# Mutating a nanobody against an Hsp90 ATPase activator homologue

The target is the Activator of Hsp90 ATPase homologue 1/2-like C-terminal domain-containing protein from Gammaproteobacteria.

Target sequence: MINFTMRINALIPGYARQIVVTATPAITFQALTAEIDQWWTTNCNVITQVGDRVTFRFDSTYWVMEVVRLSENRLIELLCIEAHHLHEGLPASIEKEWEGTKLKWALKAVDGATQVDFIHEGLVSELDCYEICEQGWNFYFASSLKEYLETGRGSPYQSAET

Starting nanobody, numbered sequentially along the chain: QVQLVESGGGLVQAGGSLRLSCAASGRTDGLFAMGWFRQAPGKERESVAAILVRLESTHYADSVKGRFTISRDNSKNTVYLQMNSLKPEDTAVYYCAAAQLDEYNGGPLDLYWGQGTQVTVSS

Structure prediction before any mutation:
């Protein structure tokens, strides 16, 4: 971590990453809506329309998101409306830190591939959960999603059934 | 890499308006966000406004909300800051900044700076 990351957070209020995946925007959009269980967590429901509530579970941890924008093959925006974040070694104060934050993905076709812009808006370094969540997104967004789209195999969290 | 050129600074009376422009050139296909920072004499550089290019979001410092508007012309890779109801405390060098991926495949975004343009608001 270098000082420039802190300056970037002043311009960009959250965790932000950009990747390029060797897949079309349509295939990429499908992964981010209907196939989230292939790269993030095996225990979630699919995104179909604005107003849907989608729950993402990591064993006892869960986040409930509301779909607030959905533009086919271009843009997905989720608002965290309920959070129950548990992590061994972190204080109980992290439980609700995701509430009110947003997940946003934007897609752009680039020479037979897709550029994916991602922000977890409000996931700022002052949060107690920031470091573990940053590590999680570095793995699931920048690695697992990309592997899924390019090889057919992601590395989603294997969440226990409820 | 991306290169940023600001223009539109100058001297204006309190209550007046200015419009700053920032043209991005060079490698712009990885451009994630553009925005404005300012630095007054003896103070630290502070964020003013930002626009997230494809994510279609804008963000403002509390001190400028309702007075400043950031916008973008997609066809020209140019960002504007419309500054209305200017106050003497808005006097600063204004810097355009861009956040861009320096390498694809999930690395951190890098921050790039323009040369700055002086805005002076007289009382």
């Amino acid at each position: 971590m270098i000082n420039f990351t802190m300056r970037i957070n002043a311009l960009i209020p959250g965790y932000a990453r950009q990747i390029v995946v060797t897949a079309t925007p349509a295939i990429t959009f499908q992964a981010l809506t209907a196939e989230i269980d292939q790269w993030w967590t095996t225990n979630c429901n699919v995104i179909t329309q604005v107003g849907d509530r989608v729950t993402f579970r990591f064993d006892s941890t869960y986040w409930v998101m509301e779909v607030v924008r959905l533009s086919e093959n271009r843009l997905i925006e989720l608002l965290c409306i309920e959070a129950h974040h548990l992590h061994e070694g972190l204080p109980a104060s992290i439980e609700k830190e995701w509430e009110g934050t947003k997940l946003k993905w934007a897609l752009k076709a680039v020479d037979g591939a897709t550029q994916v812009d991602f922000i977890h808006e409000g996931l700022v370094s002052e949060l107690d959960c920031y470091e573990i969540c940053e590590q999680g997104w570095n793995f699931y967004f920048a690695s697992s999603l990309k592997e899924y789209l390019e090889t057919g195999r992601g590395s989603p969290y294997q969440s226990a059934e409820t | 890499q991306v290169q940023l050129v600001e223009s539109g600074g100058g001297l204006v009376q309190a209550g007046g308006s200015l419009r700053l422009s920032c043209a991005a050139s060079g490698r712009t296909d990885g451009l994630f966000a553009m925005g404005w920072f300012r630095q007054a004499p003896g103070k630290e550089r502070e964020s003013v406004a930002a626009i997230l290019v494809r994510l279609e979001s804008t963000h403002y410092a509390d001190s400028v909300k309702g007075r400043f508007t950031i916008s973008r012309d997609n066809s020209k890779n140019t960002v504007y800051l419309q500054m209305n109801s200017l106050k003497p405390e808005d006097t600063a060098v204004y810097y355009c900044a861009a956040a861009q991926l320096d390498e694809y495949n999930g690395g951190p975004l890098d921050l790039y700076w323009g040369q700055g343009t002086q805005v002076t608001v007289s009382s």

Every structure and binding outcome described here is a computational prediction rather than a measurement.

## Serine in place of Gly30

Q: Gly30 in CDR1 makes a backbone hydrogen bond to target Gln18. What does serine do here?

A: It is predicted to strengthen binding and joins the running best. The bond persists, while binder Asp29 and Gly106 gain backbone hydrogen bonds to target Lys108 and Arg17, respectively. Serine, less flexible than glycine, may steady the loop.

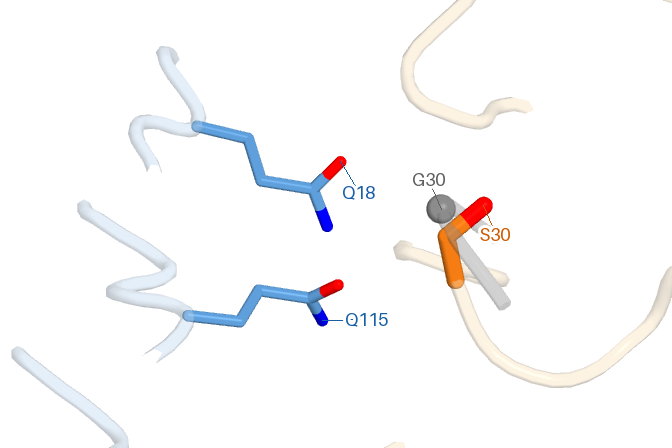
Serine (orange) in place of Gly30 (gray), with target Gln18 and Gln115 (blue). Throughout, dashed lines are the polar contacts of just the one model drawn; the discussion ignores those that don't recur across predictions.

## Serine in place of Arg54

Q: Arg54 in CDR2 forms a salt bridge with target Asp117 but lies against the like-charged Lys108. Can serine substitute?

A: The mutation is predicted to be tolerated, but is not kept. Serine only grazes the target, so lost attraction and relieved repulsion may cancel.

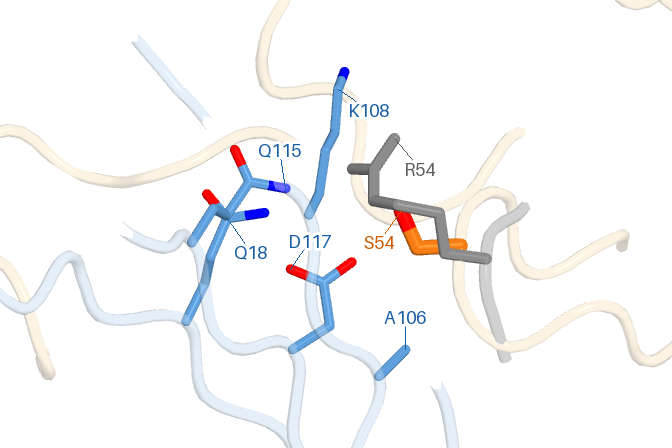
Serine in place of Arg54, with target Lys108 and Asp117.

## Tyrosine in place of Asp29, aspartate in place of Gly106

Q: Asp29 (CDR1) and Gly106 (CDR3) make backbone hydrogen bonds to target Lys108 and Arg17. What if both change?

A: Predicted binding hardly moves, and the running best stands. Both bonds disappear, suggesting that neither is essential.

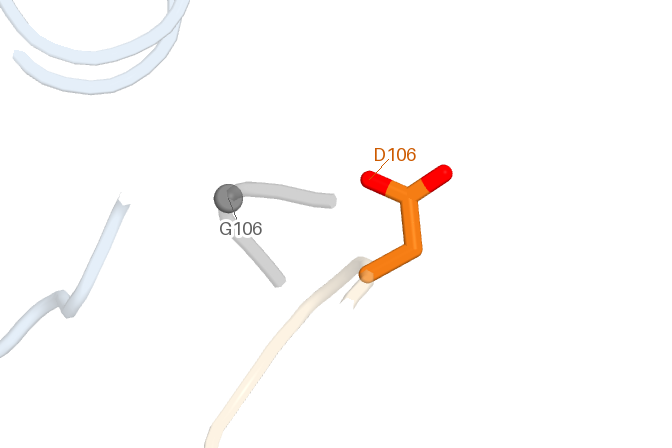
Aspartate in place of Gly106, with the old binder overlaid on the new pose.

## Glutamate in place of Ser30, aspartate in place of Gly107

Q: Ser30 (CDR1) bonds to target Gln18, and Gly107 (CDR3) brushes target Arg17. How do two acids fare?

A: They are predicted to be tolerated, and are not retained. Asp107 forms a salt bridge with target Arg17, perhaps offset by Glu30 losing steady contact.

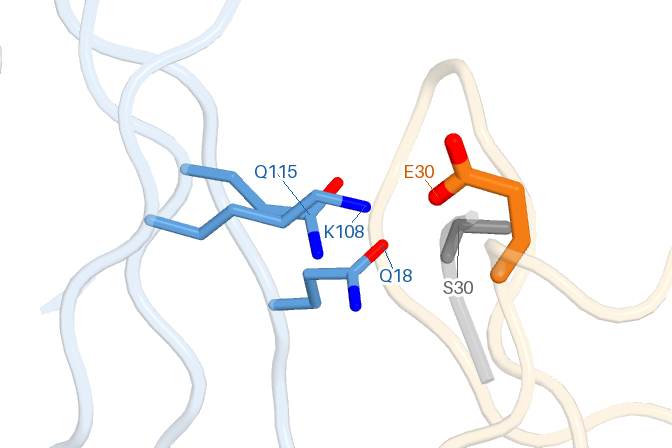
Glutamate in place of Ser30, with target Gln18, Lys108 and Gln115.

## Glutamate in place of Gly35

Q: Gly35 in CDR1 lightly touches Leu11 on a target helix. What follows from adding glutamate?

A: The variant is a far poorer predicted binder. The pose shifts, and Glu35 makes only faint contacts. There is probably little room for a charged side chain beside this hydrophobic surface.

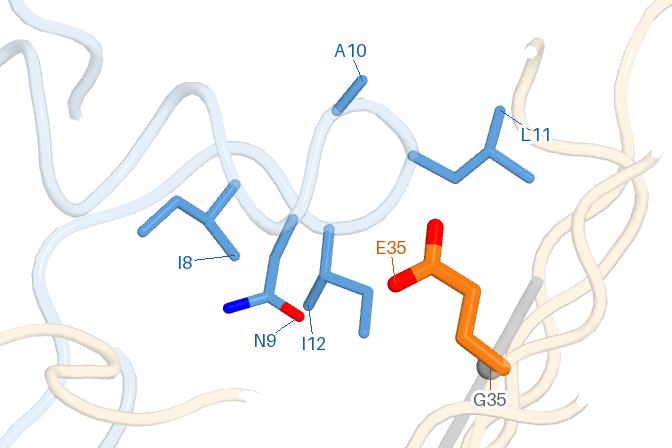
Glutamate in place of Gly35, with target Ile8, Ala10, Leu11 and Ile12.

## Methionine in place of Phe32, glutamine in place of Gly106

Q: Phe32 (CDR1) rests on target Ile8, Ile12, Ala16, Asp117 and Phe118, while Gly106 bonds to target Arg17. Does replacing both matter?

A: Predicted binding is similar, so neither is kept. Met32 preserves those contacts except Ile12, while Gln106 finds no steady partner. Another hydrophobic side chain can apparently cover much of this patch.

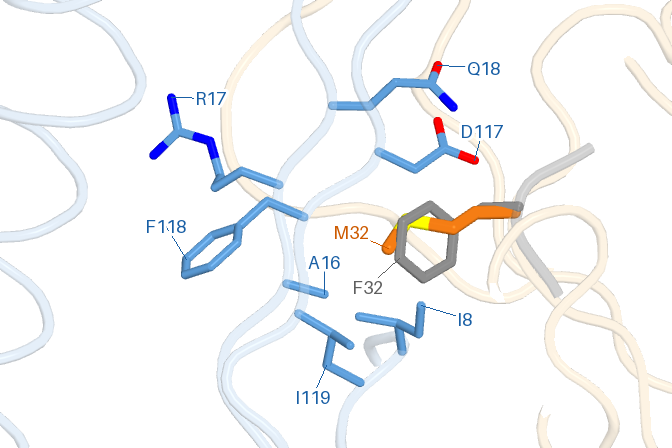
Methionine in place of Phe32, with target Ile8, Ala16, Asp117 and Phe118.

## Tryptophan in place of Ala33, lysine in place of Gly107

Q: Ala33 (CDR1) skims target Ile8, Leu11 and Ile12, and Gly107 skims target Arg17. What do larger residues bring?

A: Together they are predicted to weaken binding. Trp33 meets both isoleucines, and Lys107 puts positive charge against target Arg17. Crowding, repulsion or both could be responsible.

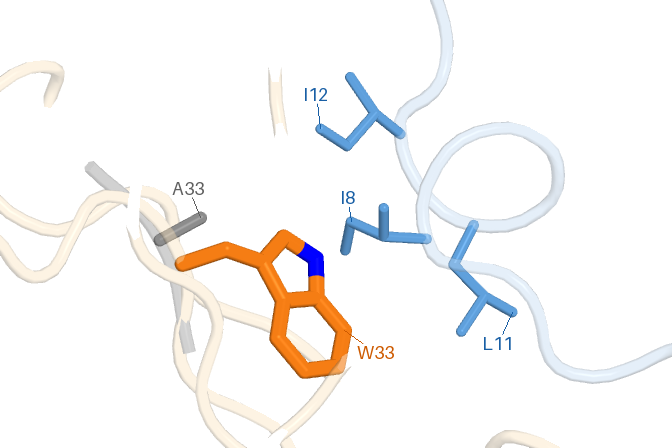
Tryptophan in place of Ala33, with target Ile8, Leu11 and Ile12.

## Phenylalanine in place of Leu55, valine in place of Ala99

Q: Leu55 (CDR2) lies across target strand residues Lys104, Trp105, Ala106, Asp117 and Ile119. Ala99 (CDR3) touches target Ile8. What if both grow?

A: The pair is predicted to be damaging. Phe55 adds target Phe118, and Val99 moves onto target Leu11 and Ile12, but binder Glu56 loses its salt bridge to target Arg69. The combined bulk may disturb neighbouring contacts.

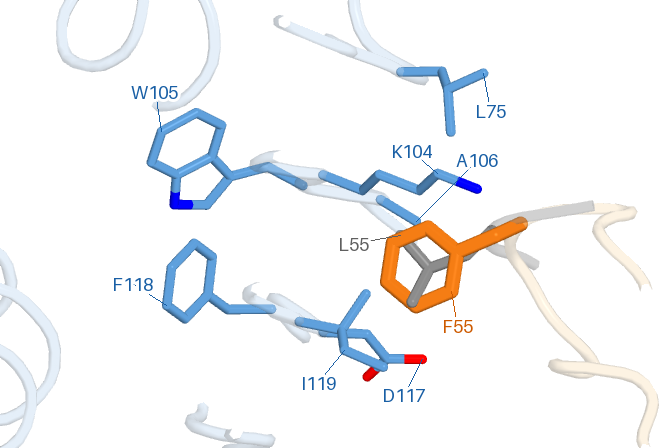
Phenylalanine in place of Leu55, with target Lys104, Trp105, Phe118 and Ile119.

## Methionine in place of Phe32, tyrosine in place of Leu52

Q: Phe32 spans the target's helix and strands, and Leu52 (CDR2) contacts target Ile12 and Ile119. How does this pairing fare?

A: It gives a poorer predicted binder. Tyr52 hydrogen-bonds to target Glu121, but Met32 touches only target Asp117 and Ile119. Since Met32 is tolerated in an earlier variant, tyrosine or the combination is the likelier cause.

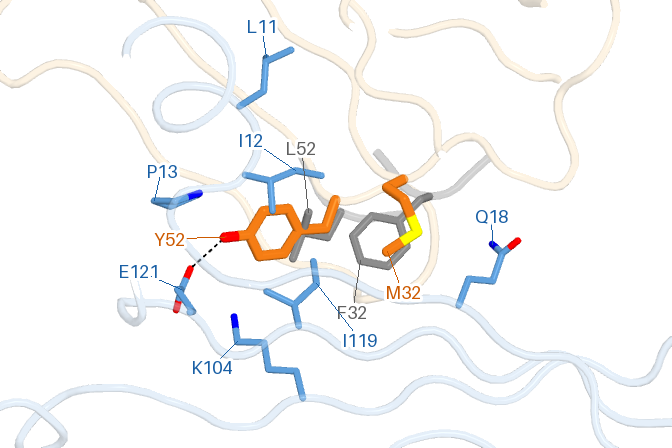
Methionine in place of Phe32 and tyrosine in place of Leu52, with target Ile12, Ile119 and Glu121.

## Isoleucine in place of Ala33

Q: Ala33 sits at the edge of target Ile8, Leu11 and Ile12. Does isoleucine suit this spot?

A: It is predicted to weaken binding. Ile33 presses on target Leu11 and Ile12, but binder Ser30 and Gly106 lose their backbone hydrogen bonds. Its bulk may displace the loops.

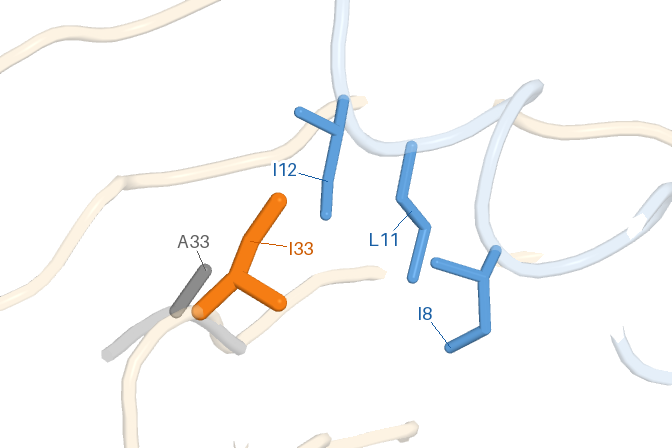
Isoleucine in place of Ala33, with target Ile8, Leu11 and Ile12.

## Phenylalanine in place of Leu55, serine in place of Leu109

Q: Leu55 covers the target's strands, and Leu109 (CDR3) touches target Ile8. What if one grows and the other shrinks?

A: Predicted binding stays level, leaving the running best unchanged. Phe55 adds target Leu75 and Phe118, while Ser109 gives up target Ile8. Gain and loss may balance.

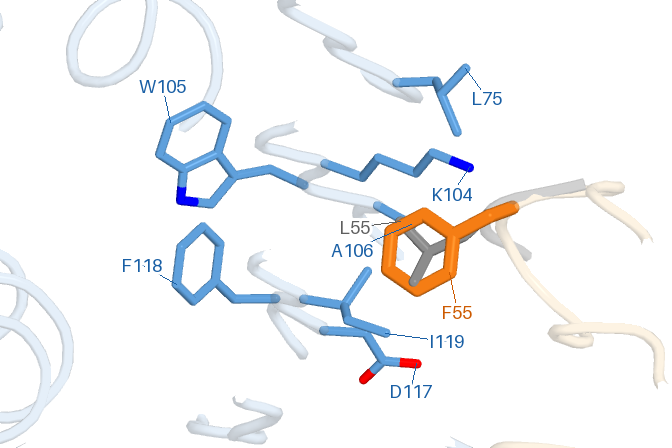
Phenylalanine in place of Leu55, with target Leu75, Trp105 and Phe118.

## Valine in place of Ala99, methionine in place of Leu101

Q: In CDR3, Ala99 contacts target Ile8 and Leu101 contacts target Gln18. What comes of these hydrophobic swaps?

A: They are predicted to be advantageous, and both join Ser30 in the running best. Val99 touches target Ile8, Leu11 and Ile12, while Met101 lies along target Ala16, Arg17 and Gln18. Binder Asp29 gains a salt bridge to target Lys108. Broader packing probably helps, though neither mutation can be credited alone.

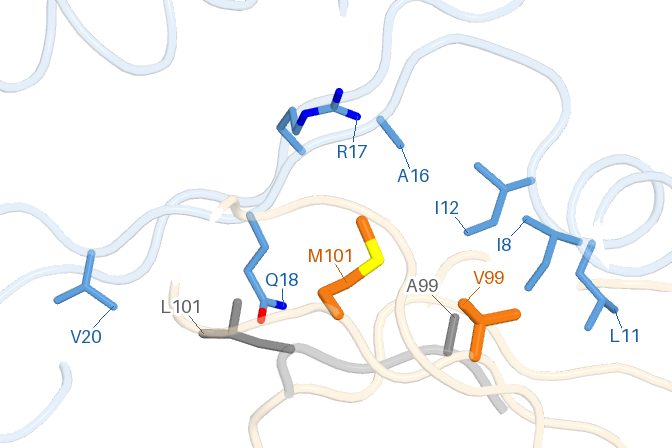
Valine in place of Ala99 and methionine in place of Leu101, with target Ile8, Leu11, Ile12 and Ala16 to Gln18.

## Aspartate in place of Ser30, arginine in place of Gly106

Q: Ser30 now only brushes target Gln18, whose backbone hydrogen-bonds to that of binder Gly106. What do charges here do?

A: They are predicted to weaken binding greatly. The backbone bond goes, as does binder Asp29's salt bridge. Arg106 may be repelled by nearby target Arg17, but Asp30 could also contribute.

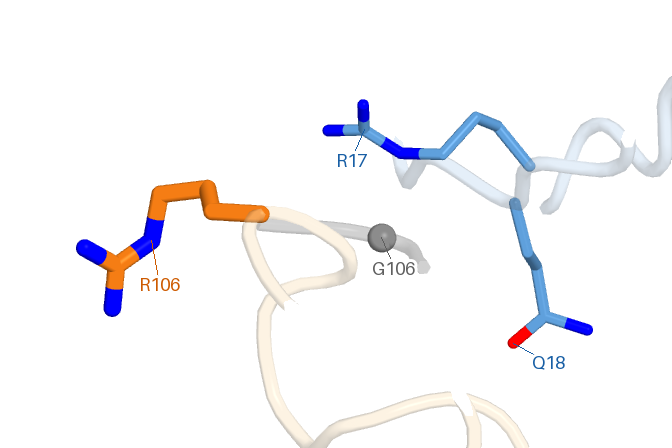
Arginine in place of Gly106, with target Arg17 and Gln18.

## Leucine in place of Asn105

Q: Asn105 in CDR3 has only glancing contact with target Arg17. How does leucine compare?

A: This variant is a poorer predicted binder. Leu105 gains a backbone hydrogen bond to target Arg17, while CDR1 loses contacts with target Ile12, Gln115 and Phe118. The local contacts do not explain the result.

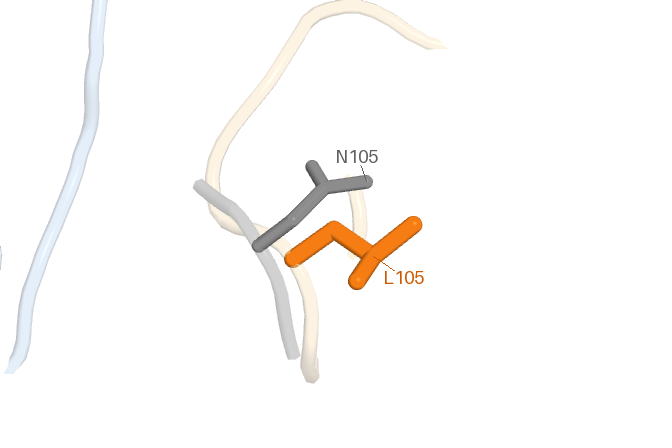
Leucine in place of Asn105, with no target residue near enough to draw.

## Serine in place of Ala33, valine in place of Gly107

Q: Ala33 now rests on target Leu11 and Ile12, and Gly107 grazes target Ala16 and Arg17. What is this pair's effect?

A: It is predicted to be tolerated, but is not carried forward. Ser33 keeps both contacts and hydrogen-bonds to the backbone of target Leu11, while Val107 leans on target Arg17. Serine is probably small enough to fit.

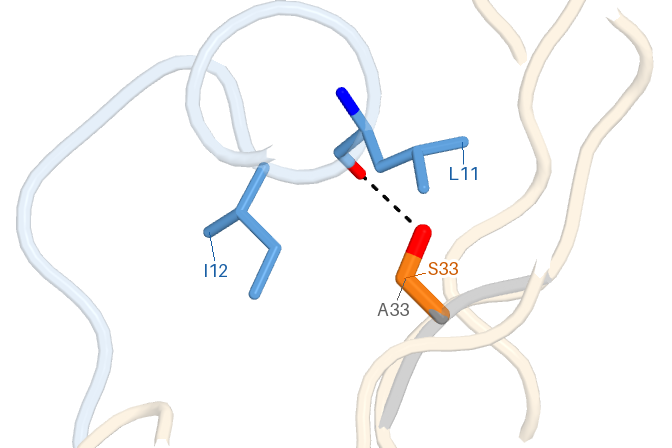
Serine in place of Ala33, with target Leu11 and Ile12.

## Leucine in place of Phe32, isoleucine in place of Arg54

Q: Phe32 contacts target Ile12, Ala16, Asp117 and Phe118, and Arg54 pairs with that same aspartate. Can aliphatic residues stand in?

A: The variant is predicted to be severely damaging. Leu32 loses target Ala16 and Phe118, Ile54 cannot form a salt bridge, and binder Asp29 loses its own. Each position tolerates another replacement earlier, so branched shapes or the combined losses may be responsible.

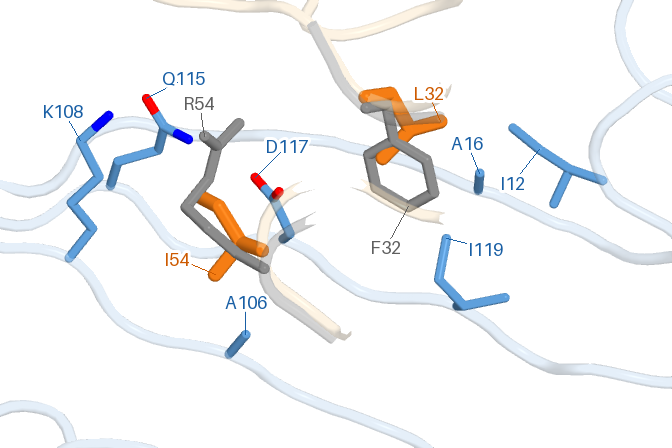
Leucine in place of Phe32 and isoleucine in place of Arg54, with target Ile12, Lys108 and Asp117.

## Arginine in place of Gly35, alanine in place of Pro108

Q: Gly35 just reaches target Leu11, and Pro108 (CDR3) sits against target Ile8. What happens on replacing both?

A: Binding is predicted to weaken sharply. Arg35 hydrogen-bonds to the backbone of target Leu11, but the pose shifts and Ala108 has no steady contact. As with glutamate, crowding at binder position 35 seems likely, though losing proline may also matter.

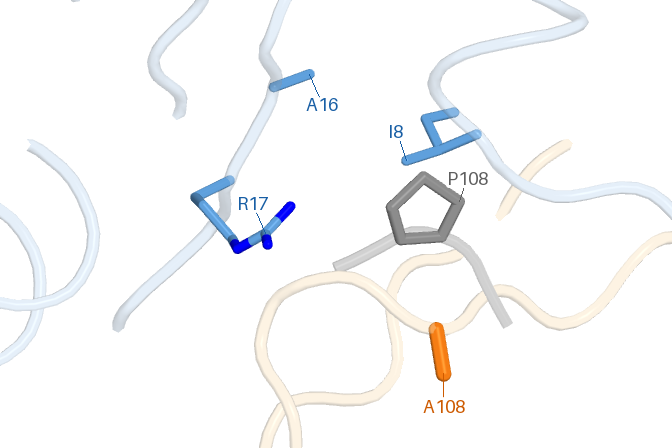
Alanine in place of Pro108, with target Ile8, Ala16 and Arg17.

## Methionine in place of Leu111

Q: Leu111 in CDR3 contacts target Phe4 and Arg7. Does methionine change anything?

A: Predicted binding is essentially unchanged, and leucine stays. Met111 additionally reaches target Ile8 and Leu11, so extra contacts need not bring a predicted gain.

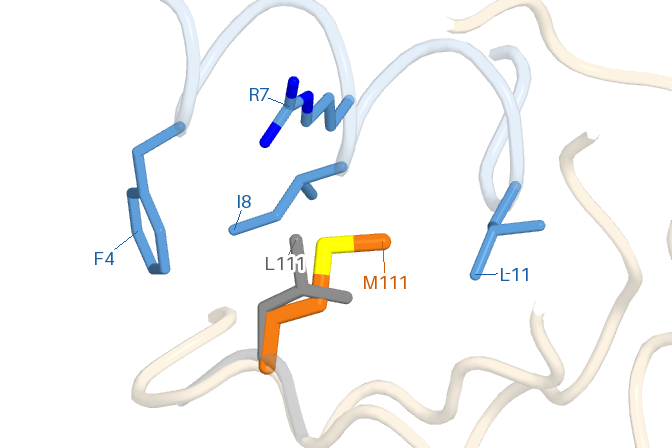
Methionine in place of Leu111, with target Phe4, Arg7, Ile8 and Leu11.

## What this target wants from a binder

The overall best has serine in place of Gly30, valine in place of Ala99 and methionine in place of Leu101. It is a far better predicted binder than the start, with a confidently modelled interface.

Final sequence: QVQLVESGGGLVQAGGSLRLSCAASGRTDSLFAMGWFRQAPGKERESVAAILVRLESTHYADSVKGRFTISRDNSKNTVYLQMNSLKPEDTAVYYCAAVQMDEYNGGPLDLYWGQGTQVTVSS

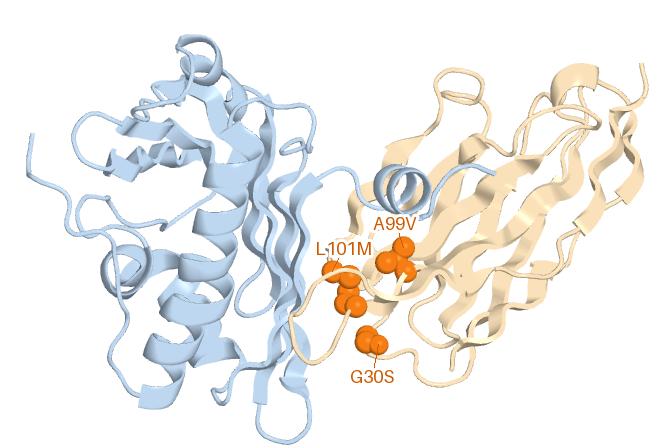
The final complex, with the target pale blue, the binder pale orange and the mutated side chains as orange spheres.

The predictions favor moderately sized hydrophobic residues around target Ile8, Leu11 and Ile12, such as binder Val99 and Leu52. On the target's strands they favor the nonpolar binder residues Phe32, Leu55 and Met101. Salt bridges flank this packing, joining binder Asp29 to target Lys108, binder Arg54 to target Asp117, and binder Glu56 to target Arg69 and Arg74, although some variants tolerate losing Asp29 or Arg54.

They also favor glycine at binder position 35, alanine or serine at 33, and asparagine over leucine at 105. They disfavor bulk at 33, long charged side chains at 35, and branched aliphatic residues at 32 and 54 together. Tyrosine at 52 and positive charge near target Arg17 also look unfavorable, though that evidence comes only from paired mutations.